The binder covered a mostly helical surface of an antirestriction protein from Halieaceae, where exposed hydrophobic side chains lay among charged ones. It was a 67-residue minibinder that met this patch mainly with two helices and a strand.

Target sequence: MSVQQKVVFYAARPTRFGAILEDAPISRRLVREDQRLGFFPKYAGKYFLQLEAMIFQTMDRLCPDYNGGMWDMWELSNGGCYLSPDLPDNQVRMVCEGNCFEGTLSTDAAGIVISLVAINHLAWSVPEPEHFNTLFYALREWALEHAECQDILRAID

Starting binder sequence: QPPLSPEQYRKLMRAIAAVIEARYAEADEEGESEEAAEEAVRSMRYVNDGGTLTIEDDDGVARIEVQ

Modelled complex:
Amino acid sequence: MSVQQKVVFYAARPTRFGAILEDAPISRRLVREDQRLGFFPKYAGKYFLQLEAMIFQTMDRLCPDYNGGMWDMWELSNGGCYLSPDLPDNQVRMVCEGNCFEGTLSTDAAGIVISLVAINHLAWSVPEPEHFNTLFYALREWALEHAECQDILRAID
Amino acid sequence: QPPLSPEQYRKLMRAIAAVIEARYAEADEEGESEEAAEEAVRSMRYVNDGGTLTIEDDDGVARIEVQ
């Protein structure tokens, strides 16, 4: 650190970004209708149909009252992504039997759970999982800041 | 422009799958690493432009009519 700290805008050390200098809040963006086609290819490459299928299968498995519908796609500023069901009551019942969890979550929180579970499952299904592990932890960082963080973490425990 | 119908969405997703499969086949034929091919695929942008699928990457733009 120097008294010439205004060069801090140029002194971005490669990979030496301390947590303090890179501790910006995570933000999210709703994917626009005209960008939806590219969402799964962007985050899953050649596995994009498998990721899409896993998300729907996980949604059907964890949310017994879900009977189809539209979903929103979200991009995170830290490189993560997730989907959330677009339901009229903005909530959904979720049952995670393996984790002894049953509860009602907002559709946003449920979407985060479903996406975490689906991404993790896909990571175990591919030969080189590093990319999907990165997606998982980026979304988990978002989940830790969520108002329903405790329920999200219990559902994926 | 109007939202895609479920049938149009599925048709475009299948077209995207074919483009990605062809890109990996090209990479294998030319000896490009699988890692480089995957990065190229993940950086592609897909836009529905009035029933035409537009694919943009660092090298240019290709257009595919899906009718």

All structures and binding effects were computed, and none was tested experimentally.

The first design changed binder E to Y at position 34 and R to T at position 42, both in the second helix. E34 had formed a salt bridge with target K46, while R42 had touched target K42 and hydrogen-bonded to H131. Predicted affinity fell. No reliable pose emerged, and the two mutations could not be judged separately.

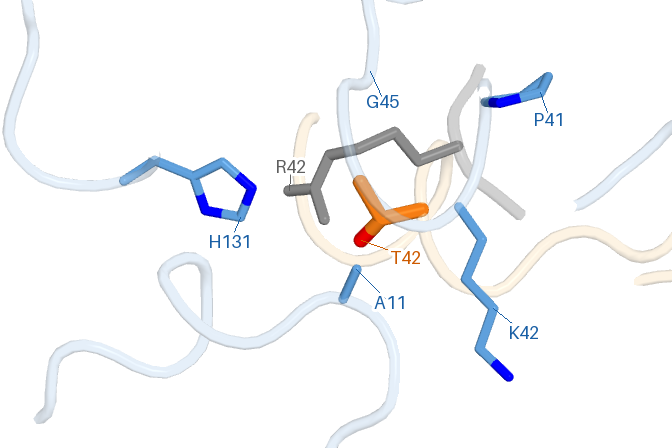
R to T at position 42 near target K42 and H131, with the old side chain gray, the new one orange and target residues blue. These views use one predicted model apiece and draw its polar contacts as dashes; the text goes by what most predictions agree on, which may be fewer bonds.

The next design combined I to K at position 20, in the first helix, with R to M at position 42. I20 had rested against target K46 and F48, and R42 against target K42 and H131. The pair was predicted to be very harmful. The pose was uncertain, but a lysine would plausibly suit neither the target's aromatic ring nor its positive charge.

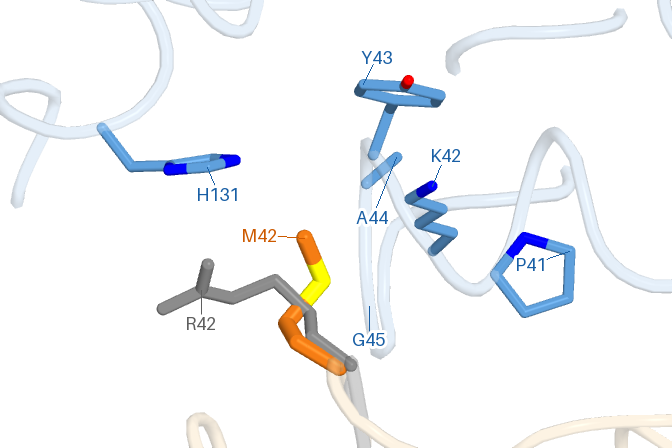
R to M at position 42, overlaid on the earlier pose near target K42 and H131.

On the first strand, Y to W at position 46 accompanied V to Y at position 47. Y46 had covered target L37, G38 and P41, whereas V47 had no stable contact. Predicted affinity rose, and this design became the parent sequence. W46 lay on target G38 and P41, Y47 grazed target D34, Q35 and L37, and binder M13 gained contact with L37. A broad ring may suit the shallow glycine and proline surface, although neither mutation was isolated.

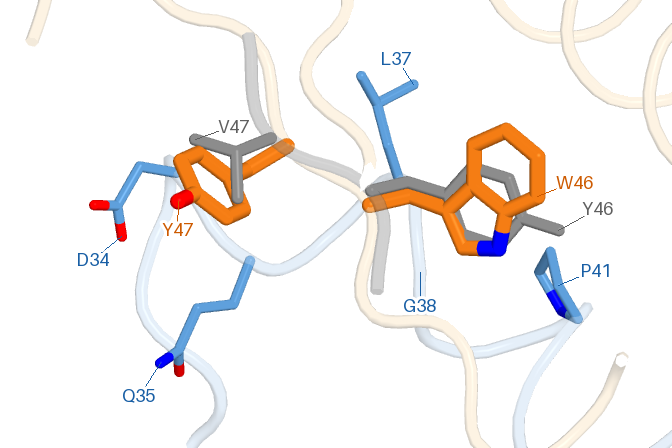
Y to W at position 46 and V to Y at position 47, with target D34, Q35, L37, G38 and P41.

In the second helix, V to N at position 41 was paired with R to H at position 42. Both old residues had touched target G45, and R42 also reached target K42 and H131. Predicted affinity fell sharply. The binder could not be placed with confidence, though losing valine's nonpolar cover of the glycine may have contributed.

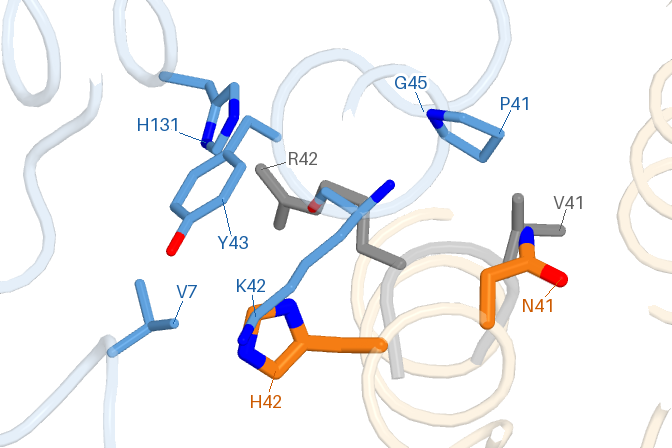
V to N at position 41 and R to H at position 42, near target K42, G45 and H131.

Another design carried I to L at position 16 and E to P at position 34. I16 had contacted target L37 and F48, and E34 had paired with target K46. These mutations were predicted to be strongly harmful, and gave no dependable pose. Proline cannot form the salt bridge and may have distorted the helix, but leucine could also have mattered.

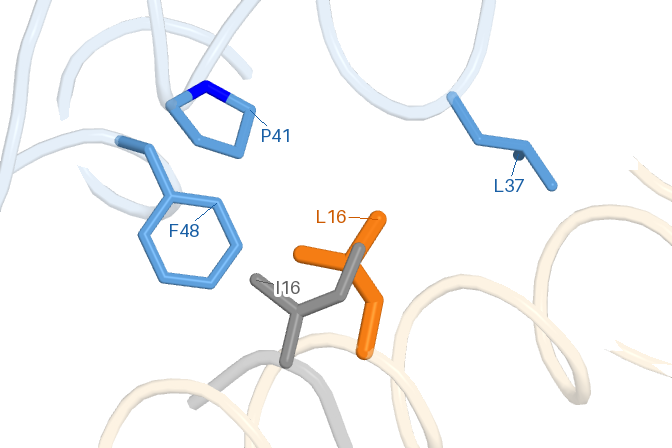
I to L at position 16, beside target L37, P41 and F48.

A single mutation, M to Q at position 13, replaced a first-helix residue lying against target L37 and F48. It was predicted to be helpful and joined the parent sequence. Q13 contacted target F48 and L49 and hydrogen-bonded to E52. Glutamine probably suited this border of the hydrophobic patch, its carbons packing while its amide met the carboxylate.

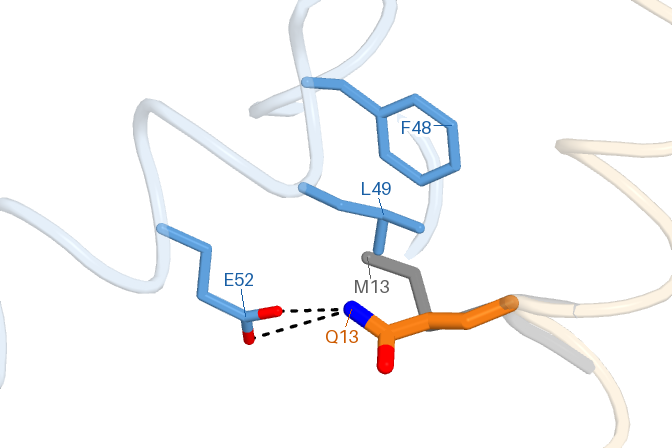
M to Q at position 13 near target F48, L49 and E52, with the old binder overlaid on the new pose.

One turn away, Y to I at position 9 replaced a ring that touched target L37 and hydrogen-bonded to E52. Predicted affinity fell. I9 only brushed L37, and new contacts from binder N48 to target D34 and L37 apparently did not make up for tyrosine's reach and hydroxyl group.

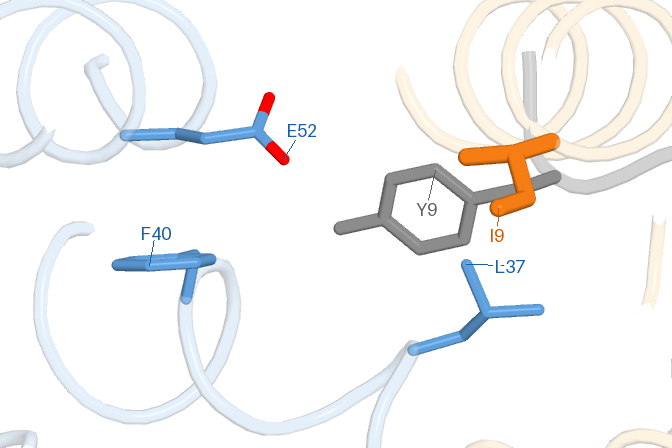
Y to I at position 9, with target L37, F40 and E52.

The following design made Q to M at position 13 and W to F at position 46. Q13 had engaged target F48, L49 and E52, and W46 had covered target G38 and P41. The combination was predicted to be harmful. F46 kept those contacts and added target L37, while M13 still packed but lacked the bond to E52. Given the earlier single mutation, losing glutamine was the likelier cause.

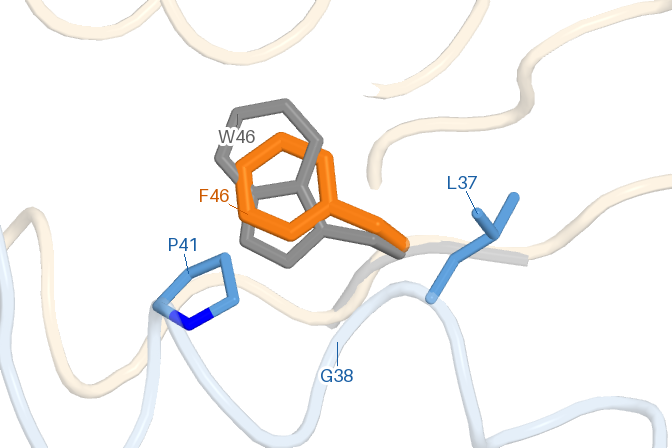
W to F at position 46 near target L37, G38 and P41, with the old binder overlaid on the new pose.

I to M at position 20 was then tried with E to Y at position 56, on the second strand. I20 had leaned on target K46 and F48, while E56 had no persistent contact. There was a large fall in predicted affinity. The binder shifted, M20 met target P41, G45 and F48, and binder V41 and W46 lost packing. Y56 made no lasting contact, which pointed tentatively to position 20.

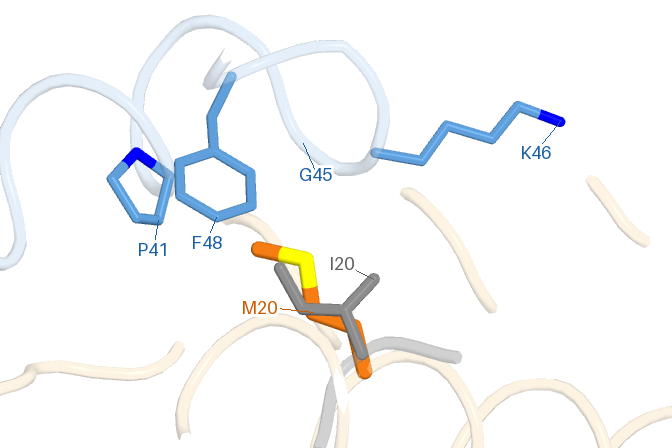
I to M at position 20, among target P41, G45, K46 and F48.

Y to A at position 9 came with R to W at position 63, on the third strand. Y9 had engaged target L37 and E52, and R63 had no regular partner. Predicted affinity fell steeply. In an altered pose, A9 scarcely reached L37, W63 touched target V8, and binder I16 and I20 lost target F48 and K46, respectively. The result was consistent with an anchoring role for Y9, though tryptophan may also have moved the binder.

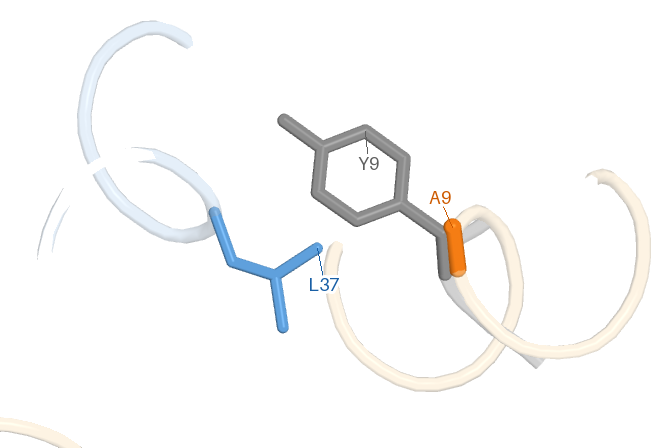
Y to A at position 9 near target L37, with the old binder overlaid on the new pose.

The next design joined R to Y at position 42 with W to F at position 46. R42 had contacted target K42 and H131, and W46 target G38 and P41. Predicted affinity rose, and both mutations entered the parent sequence. Y42 lay across target K42, A44, G45 and H131, hydrogen-bonding to H131 and the A44 backbone. F46 kept target P41 and formed a backbone hydrogen bond with G38, while binder R45 came close to target K42. Tyrosine plausibly fitted this lysine-lined site better than a positive arginine, but its contribution was not isolated.

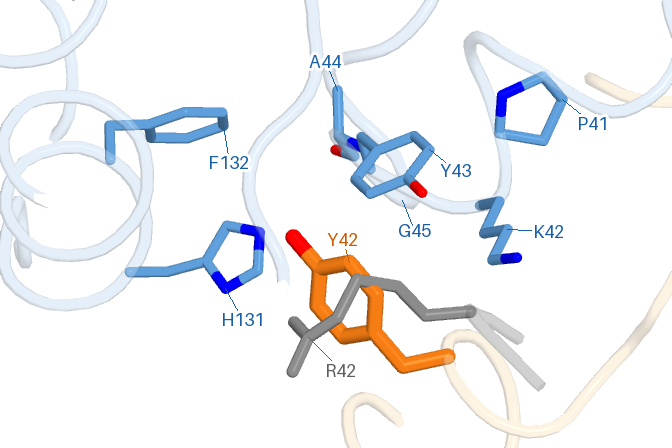
R to Y at position 42, with target K42, A44, G45 and H131.

A to V at position 17 enlarged a first-helix residue facing target F48. The mutation was predicted to be very harmful. V17 met target P41, G45, K46 and F48 as the binder moved, and binder Y9 traded its bond to target E52 for one to the L37 backbone. Valine's branch next to the backbone may have fitted poorly against the ring.

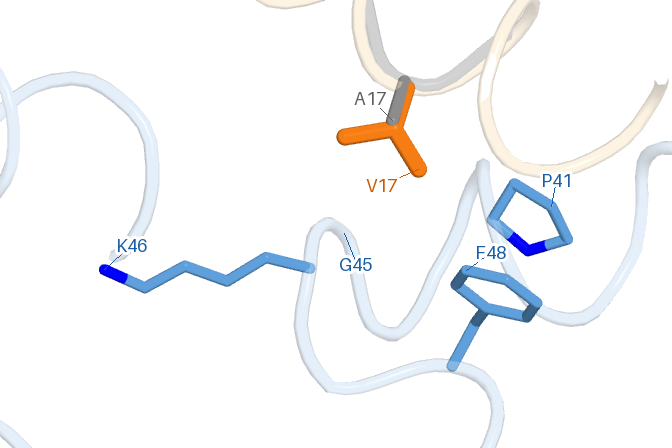
A to V at position 17 near target P41, G45, K46 and F48, with the old binder overlaid on the new pose.

On the first strand, R to A at position 45 removed an arginine that rested on the similarly charged target K42. This was predicted to be harmless, and the parent sequence was retained. The pose shifted and A45 had no stable contact, so lost packing may have offset relief from repulsion.

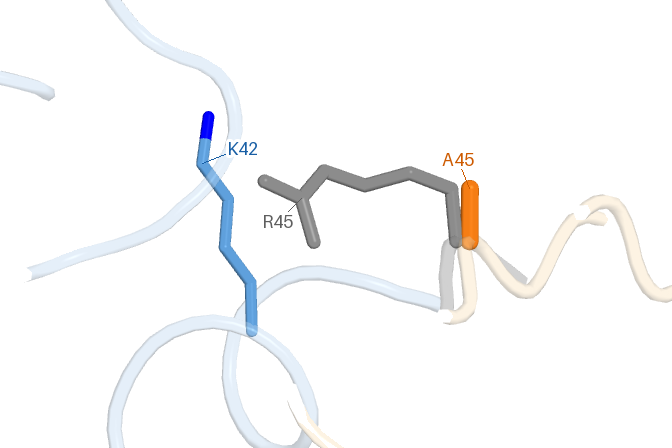
R to A at position 45, beside target K42.

I to L at position 20 was combined with R to H at position 45. I20 had touched target K46 and F48, and R45 target K42. Predicted affinity fell. L20 kept only F48, and H45 made no consistent contact. Since alanine had been tolerated at position 45, the altered shape at position 20 seemed the likelier cause.

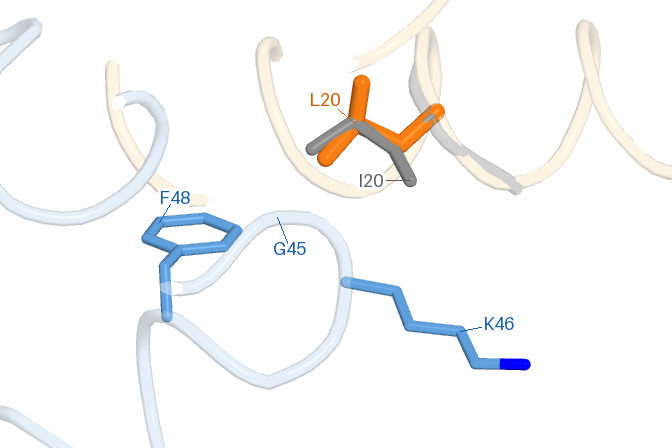
I to L at position 20, with target G45, K46 and F48.

A to L at position 17 accompanied Y to L at position 42. A17 had faced target F48, and Y42 had spanned target K42, A44, G45 and H131. Predicted affinity was essentially unchanged, so the parent sequence stayed. In a shifted pose, L17 touched F48 and L42 only H131. The contacts did not explain this tolerance, which argued against a simple size limit at position 17.

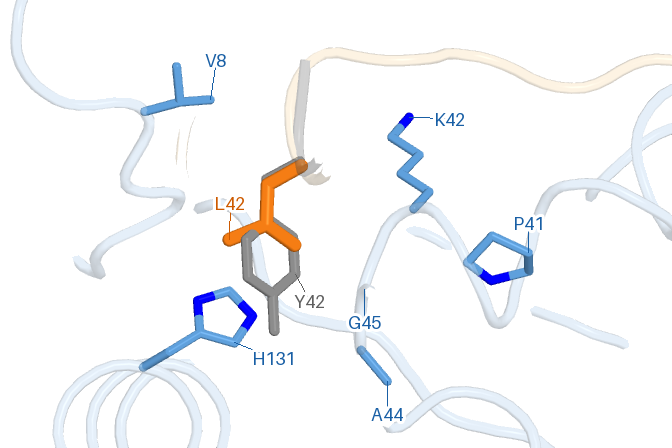
Y to L at position 42 near target K42, A44, G45 and H131, with the old binder overlaid on the new pose.

Y to K at position 24, in the first helix, was paired with N to I at position 48, on the first strand. Y24 had touched target K46, and N48 had shared a backbone hydrogen bond with target D34. The pair was predicted to be severely harmful. The binder moved, K24 merely grazed target H131, I48 skimmed target D34 and L37, and binder Y9 lost its bond to target E52. Repulsion between the new lysine and target K46 was one possible cause.

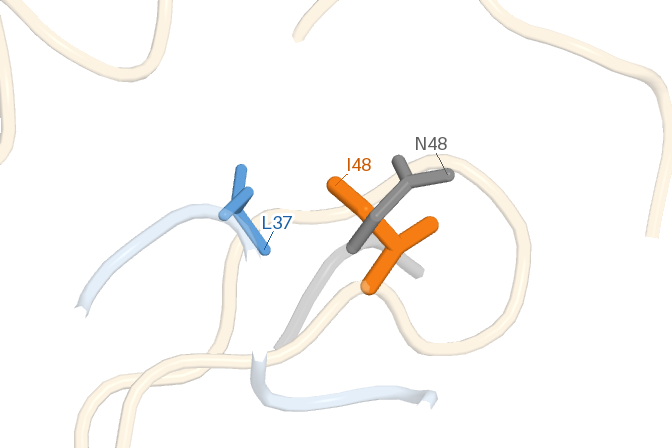
N to I at position 48 near target L37, with the old binder overlaid on the new pose.

The best design overall carried M to Q at position 13, R to Y at position 42, Y to F at position 46 and V to Y at position 47. Its predicted affinity was far above that of the start, and its interface was modelled with confidence.

Final binder sequence: QPPLSPEQYRKLQRAIAAVIEARYAEADEEGESEEAAEEAVYSMRFYNDGGTLTIEDDDGVARIEVQ

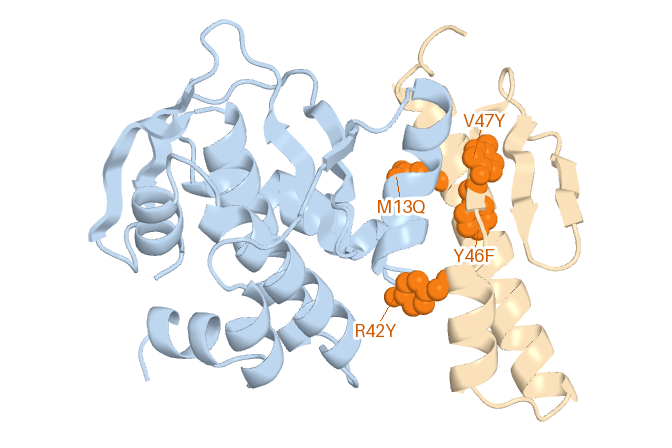
The final complex, with the target pale blue, the binder pale orange and side chains that differ from the start as orange spheres.

The predictions favored a first helix that covered target L37 and F48 with nonpolar L12, I16, A17 and I20, placed Y24 against target K46, and offered hydrogen bonds from Y9 and Q13 to target E52. Alongside it, they favored V41 over target G45, an aromatic residue at position 46 over target P41, and strand backbone bonds to target D34 and G38. Tyrosine suited position 42 near target H131, although leucine was tolerated there together with L17, and the arginine at position 45 was dispensable. The predictions disfavored smaller aliphatic residues at position 9 and valine at position 17. On the weaker evidence of paired mutations, they also argued against replacing I20 or E34, making position 41 polar, or placing lysine near target K46.